Researcher: The target is the N-terminal Rossmann domain of Mycobacterium tuberculosis ketol-acid reductoisomerase: LEMFYDDDADLSIIQGRKVGVIGYGSQGHAHSLSLRDSGVQVRVGLKQGSRSRPKVEEQGLDVDTPAEVAKWADVVMVLAPDTAQAEIFAGDIEPNLKPGDALFFGHGLNVHFGLIKPPADVAVAMVAPKGPGHLVRRQFVDGKGVPCLVAVEQDPRGDGLALALSYAKAIGGTRAGVIKT

The starting nanobody, numbered sequentially, is: QVQLQESGGGLVQPGGSLRLSCAASGFDFGYETESWVRQAPGEGREWVSYIYNEDGFIYYADSVKGRFTIARDNVKNTLYLLMDSLKSDDTAVYYCAREVDDEDDDDDDGDTLVWGQGTQVTVSS

Backbone model:
Amino acid sequence: LEMFYDDDADLSIIQGRKVGVIGYGSQGHAHSLSLRDSGVQVRVGLKQGSRSRPKVEEQGLDVDTPAEVAKWADVVMVLAPDTAQAEIFAGDIEPNLKPGDALFFGHGLNVHFGLIKPPADVAVAMVAPKGPGHLVRRQFVDGKGVPCLVAVEQDPRGDGLALALSYAKAIGGTRAGVIKT
Amino acid sequence: QVQLQESGGGLVQPGGSLRLSCAASGFDFGYETESWVRQAPGEGREWVSYIYNEDGFIYYADSVKGRFTIARDNVKNTLYLLMDSLKSDDTAVYYCAREVDDEDDDDDDGDTLVWGQGTQVTVSS
């Protein structure tokens, strides 16, 4: 069975981790707000001078640079635009990853692995809602969800799937169904 | 400039059918999530259906599942909503919608959704 629902995921797993969300666009705002509403510690990583910083602060979320957020976080979700991800990873995220951290992406692991080579001692997974970020957020607020894809590329501690499913639950994905690929 | 224009609405009896069209200019369909959203009088907006570009996943709201079909014609650059078995509850203005993303500042894309002007669908006995 490759489809997972709420009863298949343990929310307490992601609630026990510090999650840094890099980017505050369509998916980034949806993940950040829904994670926080699910009781997860969240900080948003944005460059200094980003036009999105006031939007994050208006919601009561913490914002710092991607480097400081990566240093603080146990799980780093990279939702910055695809064209910026390799530079942000190399300059800000990779130097601050610790053994046992997890690196998550919101889409296309093959594209990201062509330009990003994570350390071997870090979990790597994709958690990708199959819908517009605004619908992801609105469905969550309404007690519903948007189906998600989950893929685990690298799993040095053997708990990568459980962590990814917990994350997906925190953004409402297990309400609608999560497919492991 | 990205622009969207809906057409095909009208007055129809319950049980009837309509085909809505959305013509795009300034971009090609098939690269972003493309949606039909409706707003009934006095109601909030409801996502009716969308095509998720990366894998072709199609969403339908529970209220329309089995009755509506979304389709995209890349040659005509047109998004369609085929509506069958229409009910009075389907009466609404129907909008085509698409995200426009500004990649240079990590901004909240939600503020940049592009909507057409809408096309009225009225289902009345």

Modeller: All structures and binding changes here are computed predictions, not observations.

Researcher: In the binder's CDR3 loop, Asp108 rests against target Tyr24. Does D108S make the association less stable?

Modeller: No, predicted stability is about the same. The mutant's placement is too uncertain to explain why. The parent, meaning the best design so far, stays.

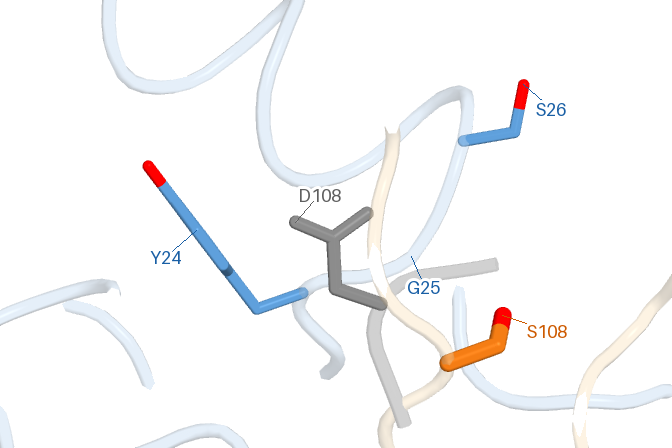
D108S near target Tyr24, Gly25 and Ser26, with the old side chain overlaid in gray, the new one orange and target residues blue. Only one of the repeated predictions is pictured each time, with dashes for its possible hydrogen bonds; the text follows the consensus of the predictions, so the two can differ.

Researcher: Binder Asp109 touches target Gly25 and Ser26, hydrogen-bonding to the latter's backbone. Could D109I cost some grip?

Modeller: No, the modelled grip stays as before, and so does the parent. Isoleucine's contacts cannot be reliably assigned.

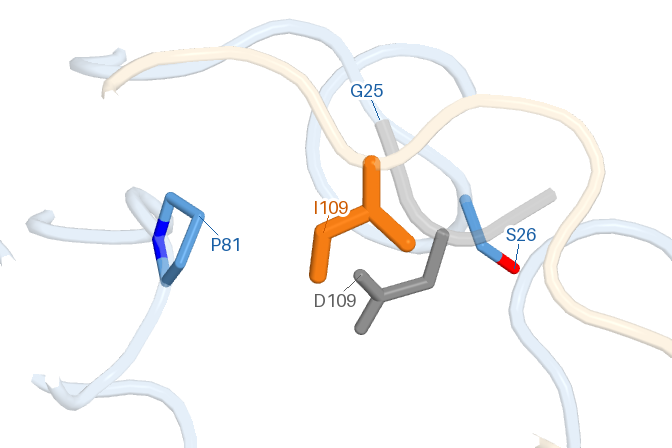
D109I with target Gly25, Ser26 and Pro81.

Researcher: Phe57 in CDR2 lies against target Lys130 and Pro147. Tell me whether F57Y affects binding.

Modeller: It seems to: predicted binding improves, making this mutant the parent. Tyrosine keeps both contacts, and framework Asp62 gains a salt bridge to target Lys144. The ring probably preserves the fit, though the added hydroxyl has no evident partner.

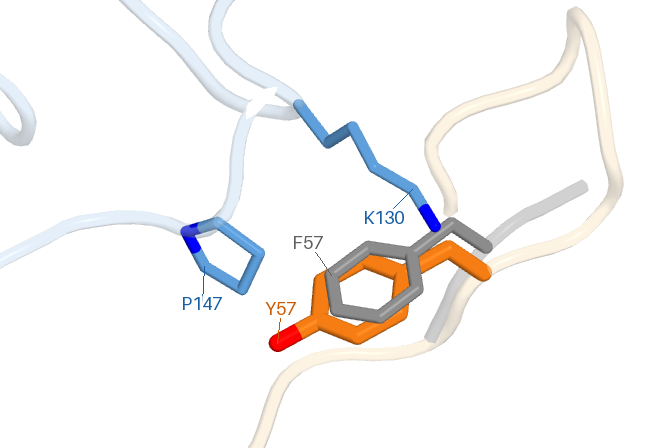
F57Y with target Lys130 and Pro147.

Researcher: Gly110 in CDR3 only grazes target Tyr24 and Gly25. How would G110S change engagement?

Modeller: It weakens predicted engagement, so glycine stays. Serine hydrogen-bonds to the target's Leu79 backbone and meets Ala80 and Pro81, gains that don't explain the decline. Perhaps the loop needs glycine's backbone freedom.

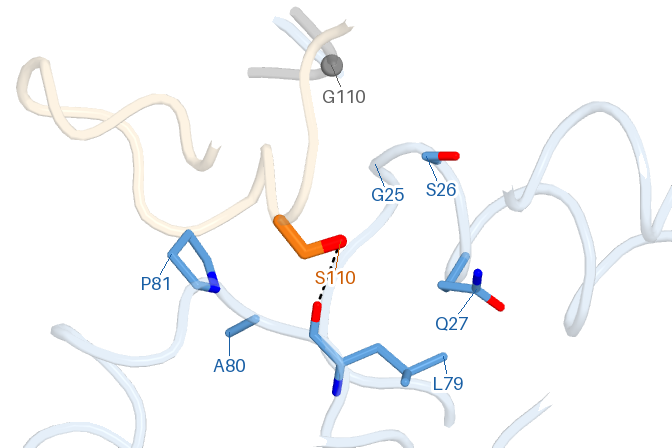
G110S with target Leu79, Ala80 and Pro81.

Researcher: Leu113 in CDR3 just brushes target His134. Does binding rise after L113Y?

Modeller: Yes, it is predicted to rise, and the replacement joins F57Y in the parent. The binder repositions, with tyrosine hydrogen-bonding to target Ser26 and His134 and leaning on Pro132. A longer, polar-tipped aromatic probably suits this partly polar patch, where leucine's side chain offers no hydrogen bonds.

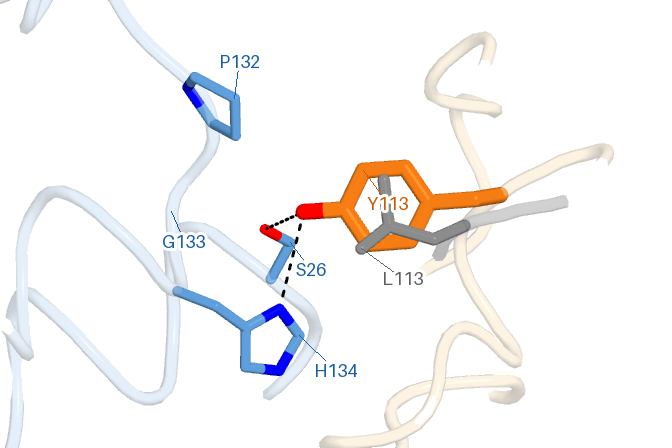
L113Y with target Ser26, Pro132 and His134.

Researcher: Tyr52 in CDR2 sits against target Pro129 and Lys130. Does Y52D bind better or worse than the parent?

Modeller: Worse, by prediction, so tyrosine stays. The binder shifts and aspartate hardly reaches Lys130. An opposite charge apparently cannot make up for the ring's reach and surface.

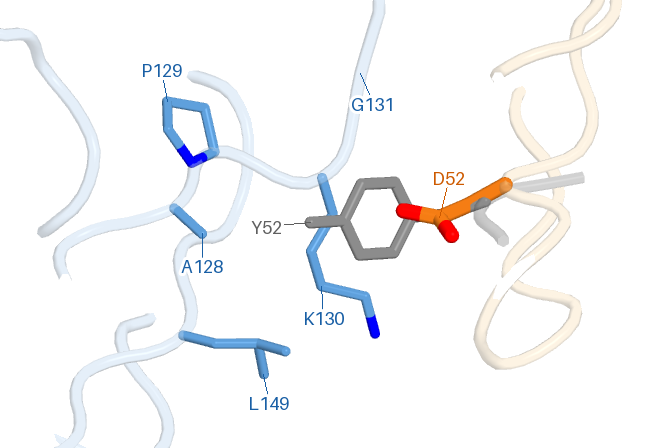
Y52D with target Pro129, Lys130 and Gly131.

Researcher: Asp106 in CDR3 has no lasting target contact. Does D106T destabilize the association?

Modeller: No, computed stability is similar, and the parent stands. Threonine's backbone hydrogen-bonds to target Lys47, while binder Thr112 leaves target Ser26 as the complex rearranges. These changes may cancel.

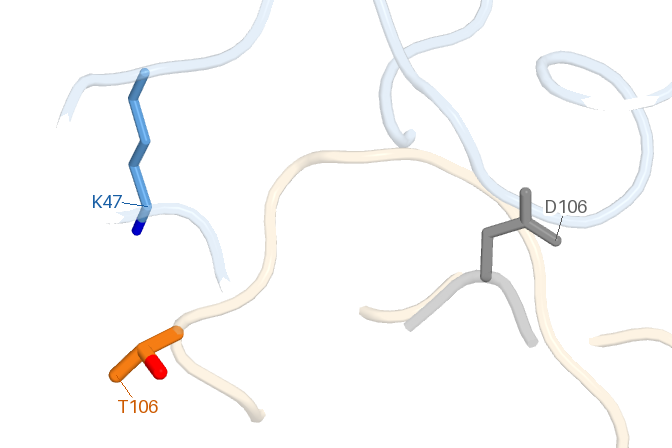
D106T with target Lys47.

Researcher: Asn53 in CDR2 also lacks a consistent target partner. Could N53G cost some grip?

Modeller: Yes, the predicted grip loosens, so asparagine stays. Glycine finds no partner either, but the binder moves, losing packing from its Asp55 to target Lys130 and its Asp101 to target Pro81 while gaining contacts elsewhere. Asparagine may help shape CDR2.

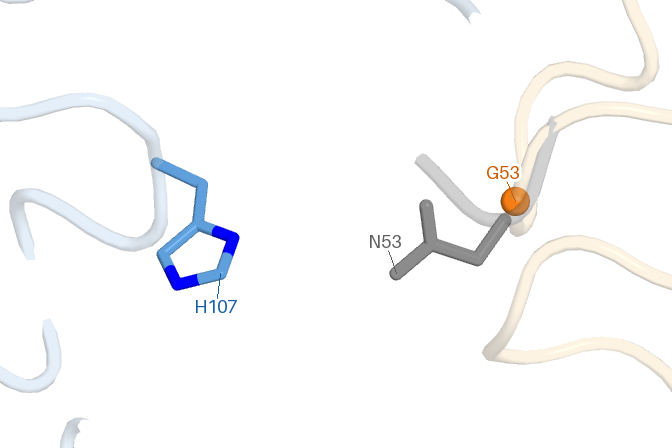
N53G with target His107.

Researcher: Tyr59 in CDR2 presses against target Leu135. Tell me whether Y59L affects binding.

Modeller: It seems to: predicted binding weakens greatly, and the replacement is dropped. No dependable bound arrangement emerges. Leucine is hydrophobic, but may lack the reach or flat face this contact needs.

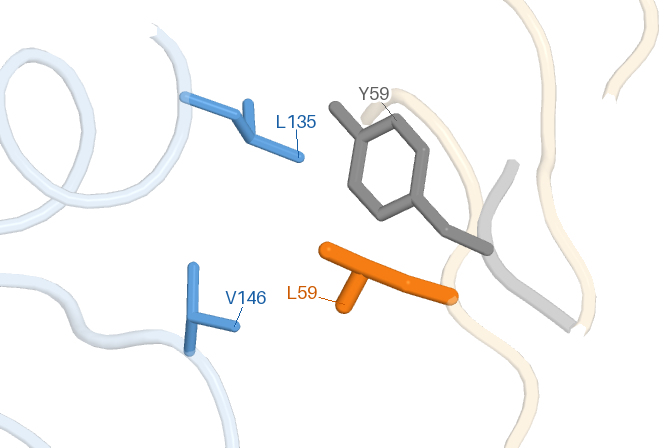
Y59L with target Leu135 and Val146.

Researcher: Back at binder Asp106, with no regular target contact, how would D106L change engagement?

Modeller: It leaves modelled engagement about unchanged, so aspartate remains. Leucine meets target Ala84 as the binder shifts. Since threonine is also neutral, this position looks tolerant. The packing lost with N53G disappears here too, so that loss alone is unlikely to explain glycine's result.

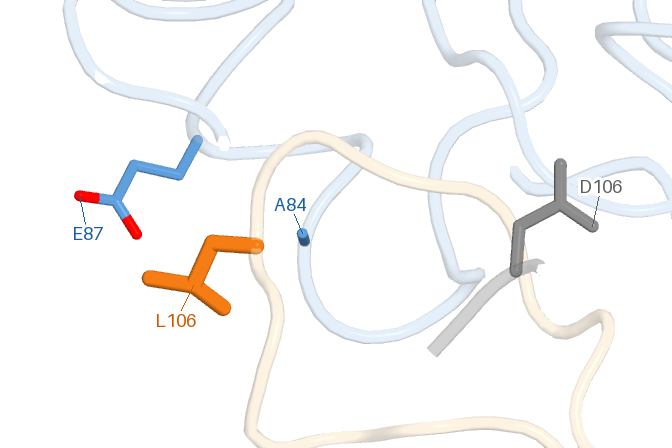
D106L with target Ala84 and Glu87.

Researcher: Binder Tyr57 contacts target Lys130 and Pro147. Does binding rise after Y57L?

Modeller: No, predicted binding falls sharply, and tyrosine stays. The mutant cannot be placed reliably. Phenylalanine and tyrosine both fit here, suggesting that the proline and lysine's hydrocarbon stem favor an aromatic ring over a branched chain.

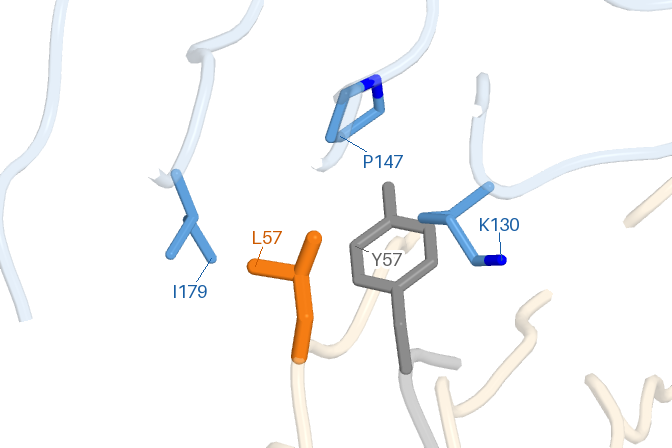
Y57L with target Lys130, Pro147 and Ile179.

Researcher: Asp101 in CDR3 touches target Pro81 and Asp82, hydrogen-bonding to Asp82's backbone despite their like charges. Is D101L better or worse than the parent?

Modeller: Neither; computed binding looks about equal, and the parent is kept. In a shifted complex, leucine rests on target Pro81, Asp82 and Thr83. Relief from repulsion may offset the lost hydrogen bond.

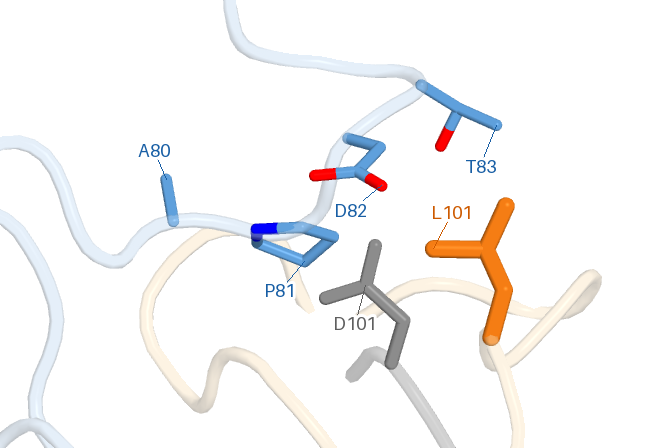
D101L with target Pro81, Asp82 and Thr83.

Researcher: Glu103 in CDR3 lies against target Pro81. Does E103D make the association less stable?

Modeller: No, the predicted association becomes more stable, and this mutant becomes the parent. Aspartate holds no persistent contact, but the binder resettles, its Asp108 meeting target Leu46 and Lys47 and hydrogen-bonding to the latter's backbone. The shorter side chain may help indirectly, through loop placement.

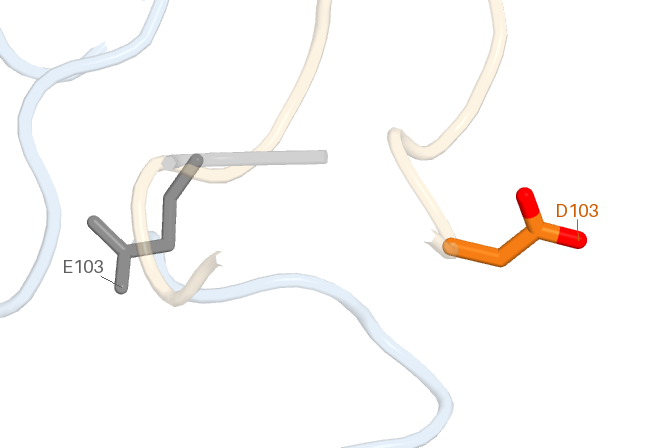
E103D, with no target residue near enough to draw.

Researcher: Asp107 in CDR3 only skims target Lys47 and Pro81. Could D107Q cost some grip?

Modeller: Yes, the modelled grip loosens, so aspartate stays. Glutamine touches target Gly23, Tyr24 and Leu46 and hydrogen-bonds to Ser50 and Ser52. However, the binder shifts and its Asp101 leaves target Pro81 and Asp82. The rearrangement may cost more than the new contacts return.

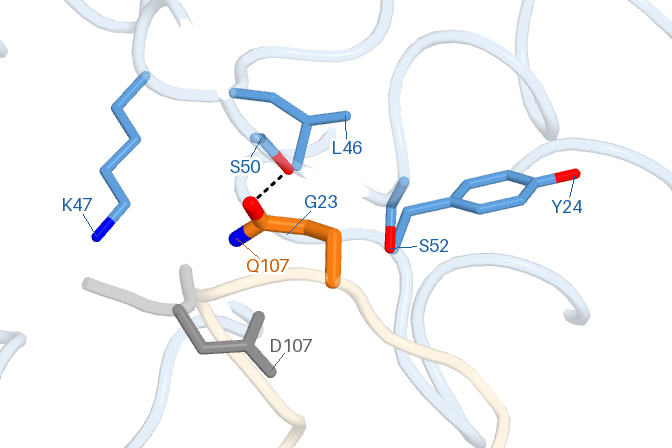
D107Q with target Tyr24, Leu46, Ser50 and Ser52.

Researcher: Binder Tyr57 still rests on target Lys130 and Pro147. Tell me whether Y57D affects binding.

Modeller: It seems to: predicted binding weakens greatly, so the parent stands. The mutant's contacts are uncertain, but as with leucine, losing the ring is the likely cause, even with a lysine nearby to attract aspartate.

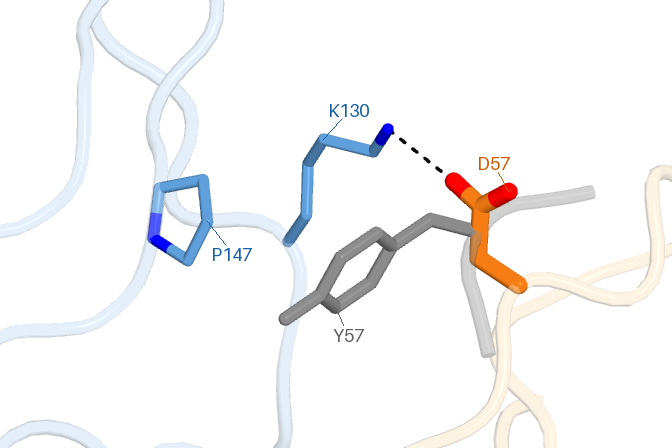
Y57D with target Lys130 and Pro147.

Researcher: Which design is best overall?

Modeller: F57Y+E103D+L113Y is predicted to bind far better than the start, with moderate confidence in its interface. Its sequence is: QVQLQESGGGLVQPGGSLRLSCAASGFDFGYETESWVRQAPGEGREWVSYIYNEDGYIYYADSVKGRFTIARDNVKNTLYLLMDSLKSDDTAVYYCAREVDDDDDDDDDGDTYVWGQGTQVTVSS

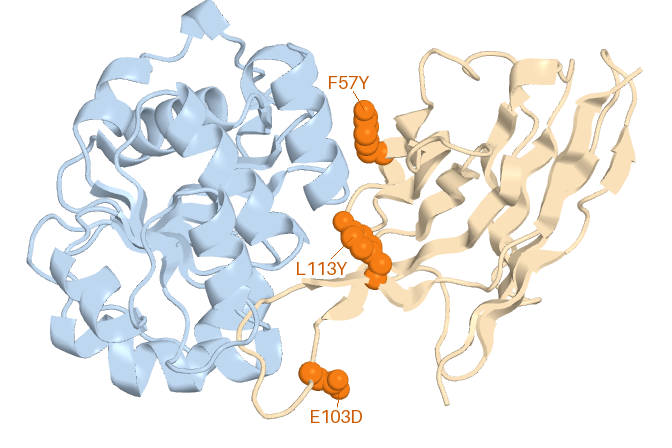
The final complex, with the target pale blue, the binder pale orange and the side chains of F57Y+E103D+L113Y as orange spheres.

Researcher: What does this target want from a binder?

Modeller: The predictions favor aromatic rings around target Lys130 to Leu135 and Pro147, especially tyrosines at binder positions 52, 57, 59 and 113, the last also hydrogen-bonding to target Ser26 and His134. Binder Thr33, Trp47 and Tyr50 share this surface, while Asp55 and Asp62 form salt bridges with target Lys130 and Lys144, respectively, though no replacement tests these residues.

In CDR3, Asp108, Asp109 and Asp111 hydrogen-bond around target Tyr24 to Gln27 and Lys47 to Ser52. Yet binder positions 101, 106, 108 and 109 tolerate the replacements tried, so their charges may be individually dispensable. Position 103 favors aspartate over glutamate.

The predictions argue against trading CDR2 rings for leucine or aspartate, and against N53G, G110S and D107Q. Those last two show that extra contacts need not improve predicted binding.